Designing an antibody Fv against a tRNA-guanine transglycosylase PUA domain

The target is the PUA domain of tRNA-guanine(15) transglycosylase from Methanobrevibacter smithii: KNRVVVNKDSEPFSLEGKSVFAKFVVECDEDIRAKDEVLIVNEEDKLLAYGKALLGACEINDFQTGQAIKTRKGMK

The starting Fv, with its heavy and light chains each numbered sequentially, is: VH: QVQLVQSGAEVKKPGASVKVSCKASGYTSTGYYMHWVRQAPGQGLEWVGWILISSGDTFYAQKFRGRVTMTRDTSISTAYMELSRLRSDDTAVYYCARQDISGKIKVYGMAPWGRGTLVTVSS VL: QAVLTQPPSVSGAPGQRVTISCTGSSSNIGIGLNVHWYQQLPGTAPKLLIYENNKRPSGVPDRFSGSKSGTSASLAITGLQAEDEADYYCQSEDLSLDSNVFGGGTQLTVL

Modelled complex:
Amino acid sequence: KNRVVVNKDSEPFSLEGKSVFAKFVVECDEDIRAKDEVLIVNEEDKLLAYGKALLGACEINDFQTGQAIKTRKGMK
Amino acid sequence: QVQLVQSGAEVKKPGASVKVSCKASGYTSTGYYMHWVRQAPGQGLEWVGWILISSGDTFYAQKFRGRVTMTRDTSISTAYMELSRLRSDDTAVYYCARQDISGKIKVYGMAPWGRGTLVTVSS
Amino acid sequence: QAVLTQPPSVSGAPGQRVTISCTGSSSNIGIGLNVHWYQQLPGTAPKLLIYENNKRPSGVPDRFSGSKSGTSASLAITGLQAEDEADYYCQSEDLSLDSNVFGGGTQLTVL
Repeated sequence: KNRVVVNKDSEPFSLEGKSVFAKFVVECDEDIRAKDEVLIVNEEDKLLAYGKALLGACEINDFQTGQAIKTRKGMK
Repeated sequence: QVQLVQSGAEVKKPGASVKVSCKASGYTSTGYYMHWVRQAPGQGLEWVGWILISSGDTFYAQKFRGRVTMTRDTSISTAYMELSRLRSDDTAVYYCARQDISGKIKVYGMAPWGRGTLVTVSS
Repeated sequence: QAVLTQPPSVSGAPGQRVTISCTGSSSNIGIGLNVHWYQQLPGTAPKLLIYENNKRPSGVPDRFSGSKSGTSASLAITGLQAEDEADYYCQSEDLSLDSNVFGGGTQLTVL
């Protein structure tokens, strides 16, 4: 269960398949490593998109700059 | 002390390709993005894309998709940017610039920058 | 067309304070993405001046400062010196373009 939770403001962009920038990640599963397939969800755990982690959970949680997830497909 | 050393100036004709290199002197880490940014004569900075050195993953600005390819060879600490189907408005200085991923005492903007590689496209 | 709008030029006398604005939109600065600033001295590569809105890398004097509010950011230079004469670029990320974006640049002249 490799989940990445994004904030409300970024949700429409995730639904459209845009990448996830680290600043908008609210939380993520601590076991995520770079290259893992991840599920992108909102704060209500609704699936928005899926893609590949560019960074591991440690980096995602520490960074406020740059893309964290390369989205493969948004659910819109 | 670490520097980014770029390949020398290139002169190309329209329709050709160019491959610019950027060697990270003194680096042993691969946990960083290498950005490519260009600057046409007398103009501002324009982002071309990045390559994540550790994984080889890339992300390109929409304008360059289909014409740019970024690669790297970690065994010689070198990143490459290749731009194809050149036209005169591709004339610019092409910079590489590093952005670290690690949260150590590193700066999260683009630093350092290479000195740039002038690519001139003329017929 | 630069995604981030900067004045083309600003000027000031030595010792004065100048500011350089960087105006974005709701898909970049306005949605909360960070702003970075670069100084480019004539004939040289850009140099990181301010990162993540208001942080200075080691070696950048504290007379350079950055701020961000709403859809805009500002670089302030106090105690203006002749060697500050350069081009200045803001840079952010844009969620809609899925890209890094630069301002058009501002030429600072020290009188």

Every structure and outcome here is a computed prediction, and none comes from a laboratory measurement.

1. Can G to K at heavy position 31, with S to A at light position 99, be regarded as beneficial for engaging the target? Result: yes, the pair is predicted to be beneficial. Heavy G31 has no lasting contact, whereas the long, positive lysine forms a salt bridge with target E59. Light position 99 only grazes target F21 either way, so the bridge is the likelier cause, though neither swap is tested alone. This mutant becomes the template, the best design so far and the base for further swaps.

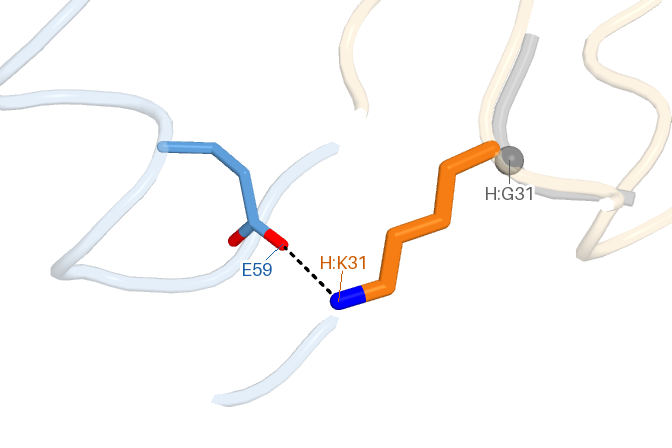
G to K at heavy position 31 is shown beside target E59, with the old side chain gray, the new one orange and the target blue. Dashes in these pictures mark polar contacts in a single prediction; a bond that most other predictions lack is treated as absent in the text.

2. Could you tell whether L to M at heavy position 52, with L to F at light position 95, improves affinity? Result: no, predicted affinity drops sharply. Heavy L52 rests against target L54, a contact that methionine loses. Light F95 meets the same target residues as leucine, S10, F13, F21 and F24, so its ring adds bulk without finding a new partner. Either swap could be responsible, and neither is kept.

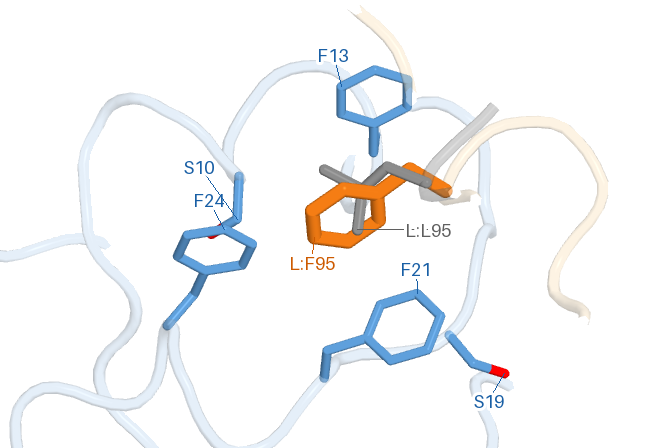
L to F at light position 95 is shown with target S10, F13, F21 and F24.

3. Does W to T at heavy position 50, with D to H at light position 98, give better affinity than the template has? Result: no, much poorer predicted affinity. In the template, heavy W50 lies against target L54 and Q67, while light D98 hydrogen-bonds to target S19 and Q67. The mutant cannot be placed reliably on the target, so its contacts are unknown. Removing a broad ring and a carboxylate plausibly costs it two anchors.

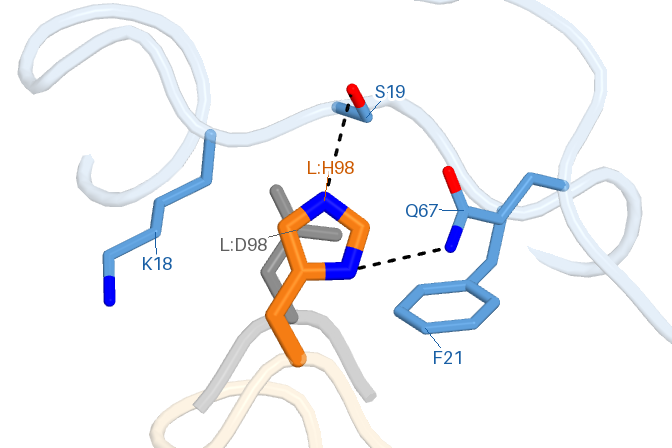
D to H at light position 98 is shown with target K18, S19 and Q67.

4. How does the mutant with D to I at heavy position 57 and D to M at light position 94 bind, compared with the template? Result: it is predicted to bind far more weakly. Heavy I57 still touches target L54 but cannot replace the aspartate's salt bridge to target K52. Light position 94 gives up only a faint contact with target F21. The lost charge pair is a reasonable suspect, although the light swap could also disturb its own loop.

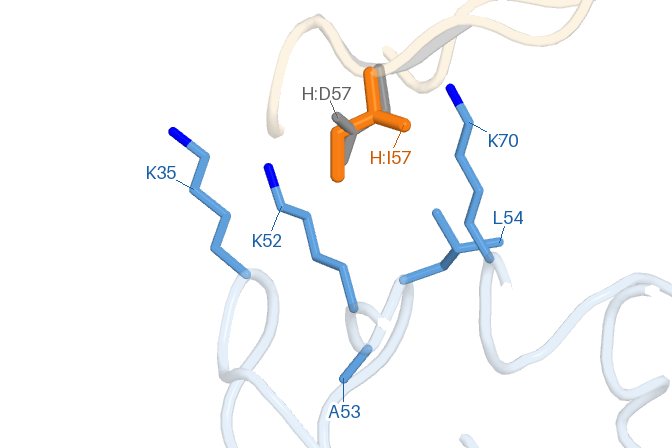
D to I at heavy position 57 is shown with target K35, K52 and L54.

5. Can H to T at light position 36, with L to W at light position 95, be considered helpful for binding? Result: no, the pair is predicted to be detrimental. The shorter light T36 no longer reaches target T65. Light W95 keeps target F13 and finds K18, but leaves S10, F21 and F24. Nearby, light D98 loses part of its hold on target S19, suggesting that the large ring unsettles this loop.

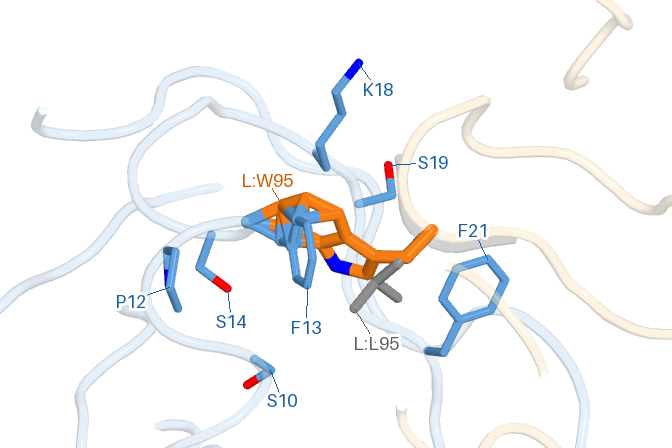
L to W at light position 95 is shown with target S10, F13, K18 and F21.

6. Can you say whether I to V at light position 31, with L to A at light position 95, improves affinity? Result: yes, predicted affinity improves. Both smaller residues touch less: light V31 keeps target D9 and F24, and light A95 keeps target F13 and F24. However, light S27 now meets target F13, and target K23 trades its hydrogen bonds for contact with light L33 while escaping the like charge of light K68. Less bulk may let these loops settle more comfortably. Both swaps enter the template.

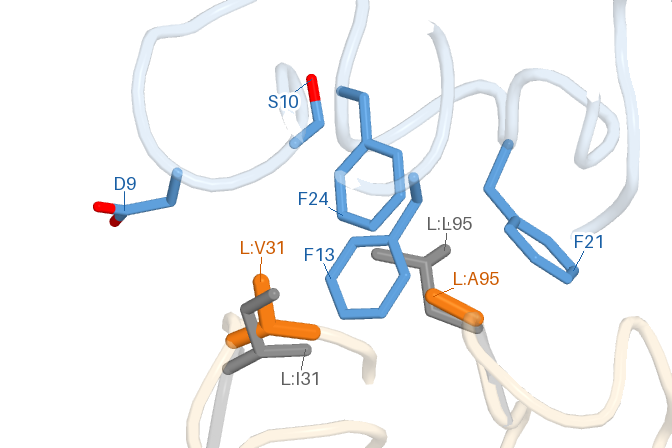
I to V at light position 31 and L to A at light position 95 are shown with target D9, F13 and F24.

7. Does N to D at light position 34, with A to L at light position 95, give better affinity than the template has? Result: no, much poorer computed affinity. Light D34 gains a salt bridge to target K23 but loses the asparagine's hydrogen bonds to target T65 and the Q64 backbone. Light L95 regains target F21 while light L33 loses it. An amide can donate hydrogen bonds and a carboxylate cannot, which may matter alongside the restored bulk.

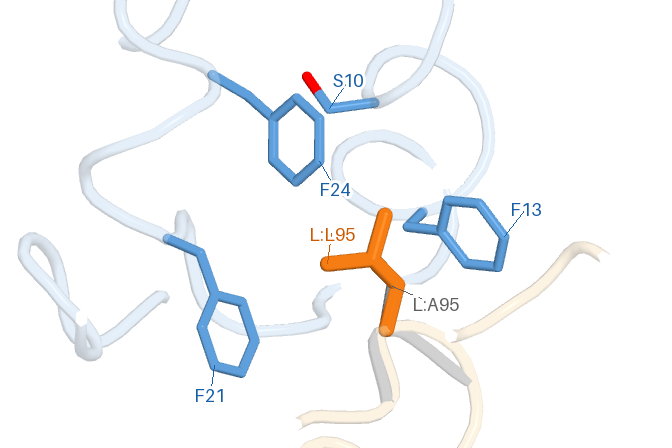
A to L at light position 95 is shown with target F13, F21 and F24.

8. How does the mutant with Q to E at heavy position 99 and D to E at light position 98 bind, relative to the template? Result: it is expected to bind more weakly. Heavy position 99 exchanges a hydrogen bond to the target T65 backbone for contact with target F63. Light E98 still bonds to target S19, but both it and heavy W50 lose their hydrogen bonds to target Q67. The longer acid may fit this polar network less well despite its unchanged charge.

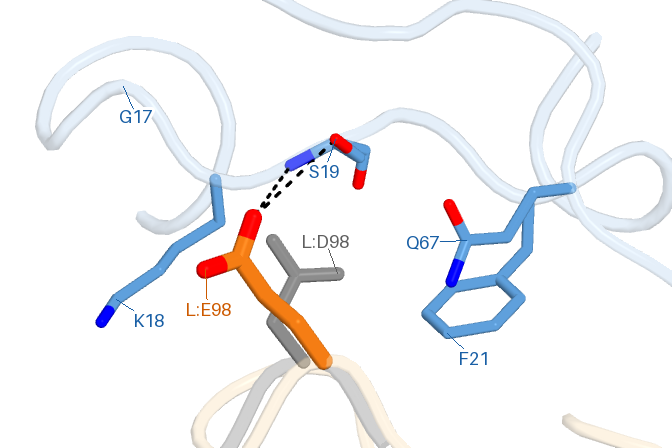
D to E at light position 98 is shown with target K18, S19 and Q67.

9. Can D to R at heavy position 57, with D to P at light position 98, be regarded as beneficial? Result: no, the pair is predicted to be strongly detrimental. No dependable arrangement of the complex emerges, so any explanation rests on the template. Arginine would bring positive charge toward target K52, and proline lacks the polar side chain that bonds to target S19 and Q67.

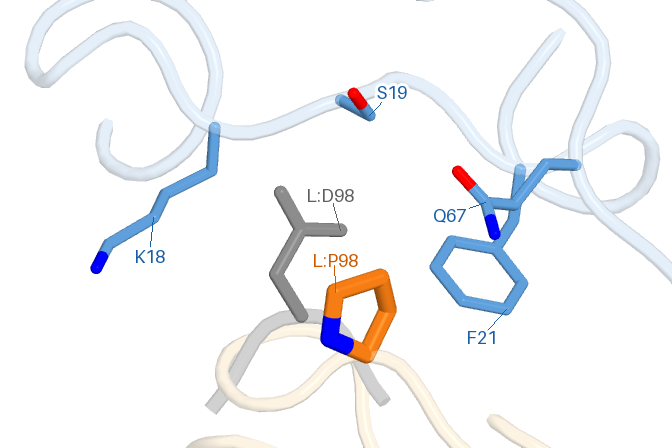
D to P at light position 98 is shown with target K18, S19 and Q67.

10. Could you tell whether L to V at light position 33, with E to H at light position 52, improves affinity? Result: no, predicted affinity is about steady. Light V33 lets go of target K23 but still covers F21 and F24, apparently preserving the useful hydrophobic contact. Light position 52 moves its hydrogen bond from target T65 to the target F63 backbone. The template stays as it is.

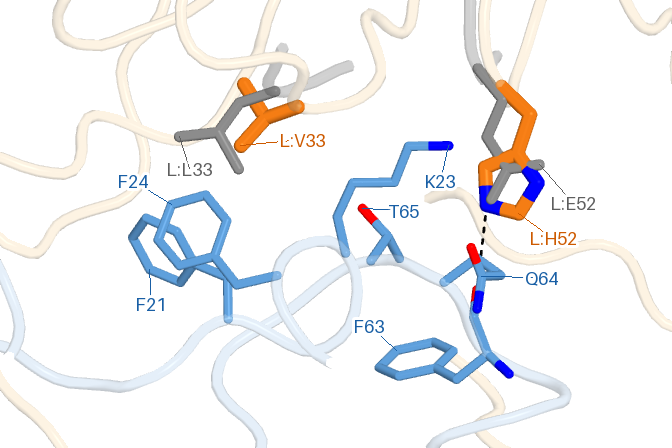
L to V at light position 33 and E to H at light position 52 are shown with target F21, F24, F63 and T65.

11. Does L to Y at light position 33, with N to W at light position 34, give better affinity than the template has? Result: no, far poorer modelled affinity. Light Y33 keeps target K23 and F24 but loses F21. Light W34 merely brushes target Q64, where asparagine hydrogen-bonds to both Q64 and T65. Heavy Q99, light H36 and light E52 also lose target T65, suggesting that the big rings crowd this region.

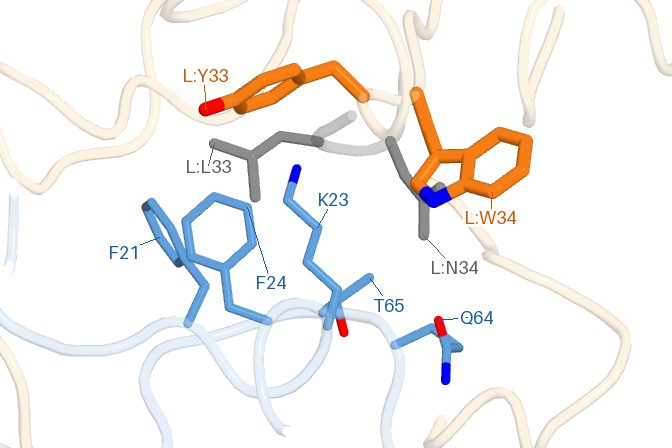
L to Y at light position 33 and N to W at light position 34 are shown with target F21, F24, Q64 and T65.

12. How does the mutant with S to V at heavy position 55 and D to T at heavy position 57 bind, compared with the template? Result: it is predicted to bind much more weakly. Heavy V55 gains target A34, and heavy T57 touches target K35 and L54, bonding to the latter's backbone. Yet the salt bridge to target K52 disappears, and heavy L52 leaves target L54. The new contacts seem a poor substitute for the acid.

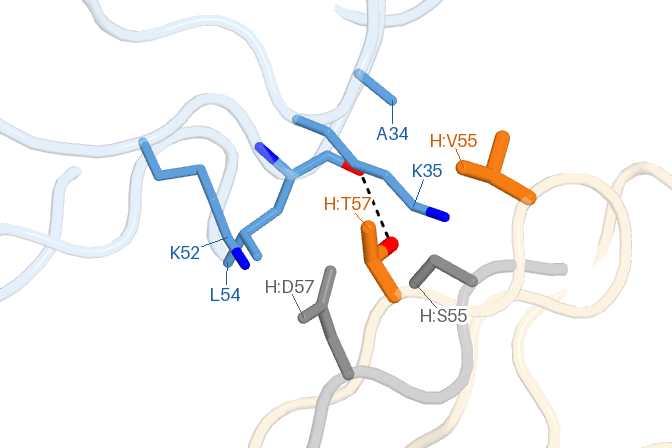
S to V at heavy position 55 and D to T at heavy position 57 are shown with target A34, K35, K52 and L54.

13. Can D to Y at heavy position 100, with A to Q at light position 95, be counted as beneficial? Result: no, the pair is computed to be highly detrimental. Heavy position 100 only skims target F63 in either form. Light Q95 adds target F21, but puts a polar amide among aromatic rings. Light S27 loses target F13, and light K68 again lies near target K23, as though added bulk undoes the adjustment seen in mutant 6.

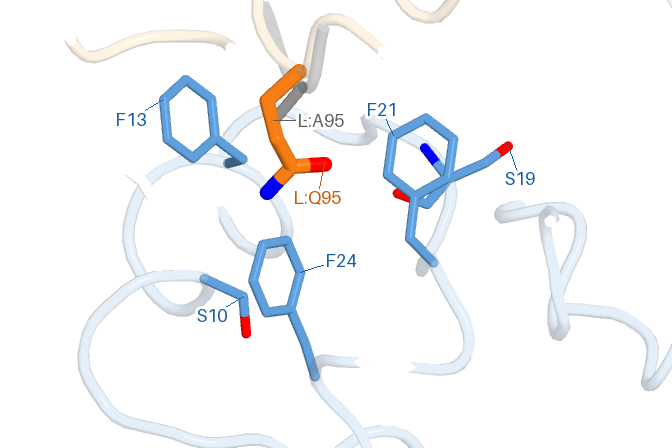
A to Q at light position 95 is shown with target F13, F21 and F24.

14. Can you say whether S to M at light position 27, with L to E at light position 33, improves affinity? Result: no, predicted affinity falls steeply. The mutant's placement is too uncertain to assign contacts. In the template, light S27 touches target F13 and light L33 covers target F21, K23 and F24. Burying a charge against those phenylalanines is probably costly, though methionine may contribute too.

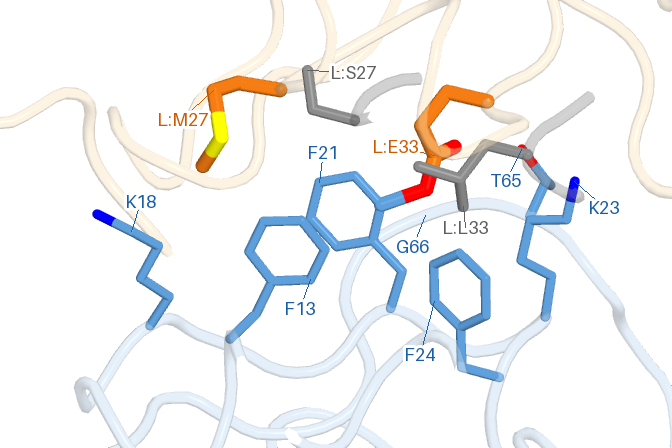
S to M at light position 27 and L to E at light position 33 are shown with target F13, F21, K23 and F24.

15. Does Y to I at heavy position 32, with Q to P at heavy position 99, give better affinity than the template has? Result: yes, better predicted affinity. Heavy I32 settles against target F63, whereas the tyrosine has no stable contact. Heavy P99 gives up the hydrogen bond to the target T65 backbone, but heavy Y33, L52 and Y108 gain target G66, L55 and T65, respectively. Closer packing appears to outweigh the hydrogen bonds lost here and elsewhere. Both swaps join the template.

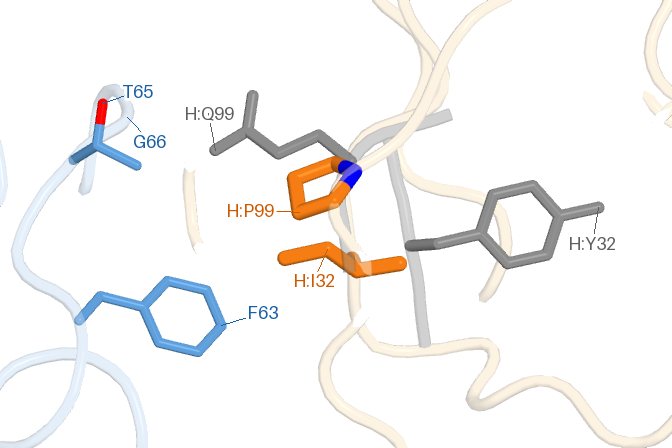
Y to I at heavy position 32 and Q to P at heavy position 99 are shown with target F63, T65 and G66.

16. How does the mutant with Y to M at heavy position 33 and V to N at light position 31 bind, relative to the template? Result: it is expected to bind far more weakly. Heavy M33 keeps target F63 and G66 and adds L55, but loses the tyrosine's hydrogen bond to the target Q67 backbone. Heavy K31 and I32 also lose their partners, target E59 and F63. Light N31 retains target D9 and F24, though an amide may suit that ring poorly. Neither swap is kept.

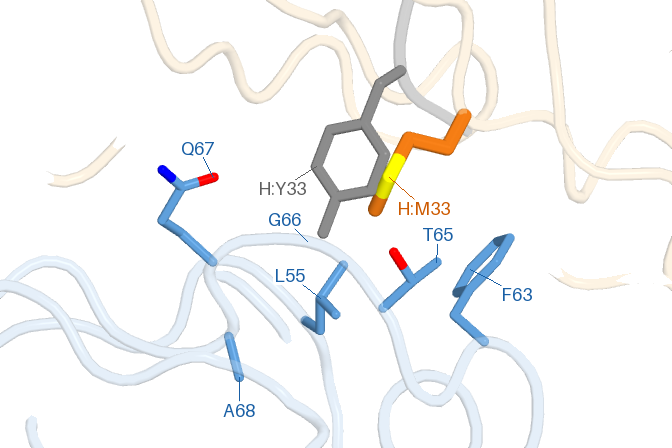
Y to M at heavy position 33 is shown with target L55, F63, G66 and Q67.

The best design overall is mutant 15, which carries heavy K31, I32 and P99 with light V31, A95 and A99. Its interface is modelled with confidence, and it is predicted to bind far better than the starting Fv.

Its sequence is: VH: QVQLVQSGAEVKKPGASVKVSCKASGYTSTKIYMHWVRQAPGQGLEWVGWILISSGDTFYAQKFRGRVTMTRDTSISTAYMELSRLRSDDTAVYYCARPDISGKIKVYGMAPWGRGTLVTVSS VL: QAVLTQPPSVSGAPGQRVTISCTGSSSNIGVGLNVHWYQQLPGTAPKLLIYENNKRPSGVPDRFSGSKSGTSASLAITGLQAEDEADYYCQSEDASLDANVFGGGTQLTVL

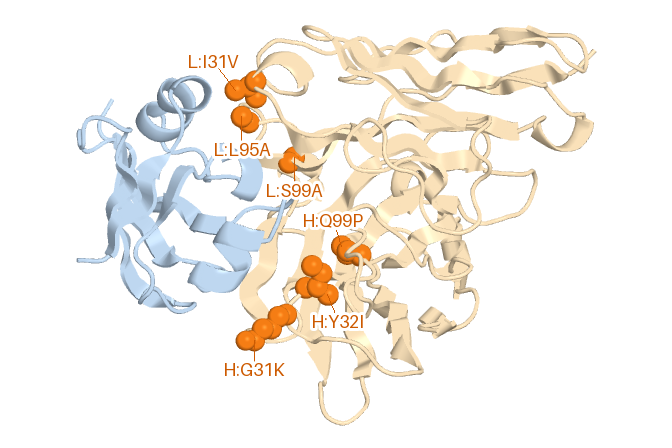
The whole final complex is shown with the target pale blue, the binder pale orange and side chains that differ from the start as orange spheres.

Because the swaps come in pairs, preferences at single positions are inferences. On the light chain, the predictions favor compact nonpolar residues against target F13, F21 and F24: valine at 31, leucine or valine at 33, and alanine at 95. They also favor light N34 and D98, which hydrogen-bond to target Q64 and S19, respectively.

On the heavy chain, they favor K31 opposite target E59, and D57 near target K52 and K35, the latter being its salt-bridge partner in the best design. Heavy Y33 and W50 combine aromatic packing with hydrogen bonds to target Q67. Hydrophobic heavy I32 and Y108 cover target F63, and heavy L52 covers target L54 and L55.

The predictions argue against enlarging light position 95, putting a ring or an acid at light 33 or 34, and replacing the aspartate at heavy 57 or light 98, even when the newcomer gains contacts of its own.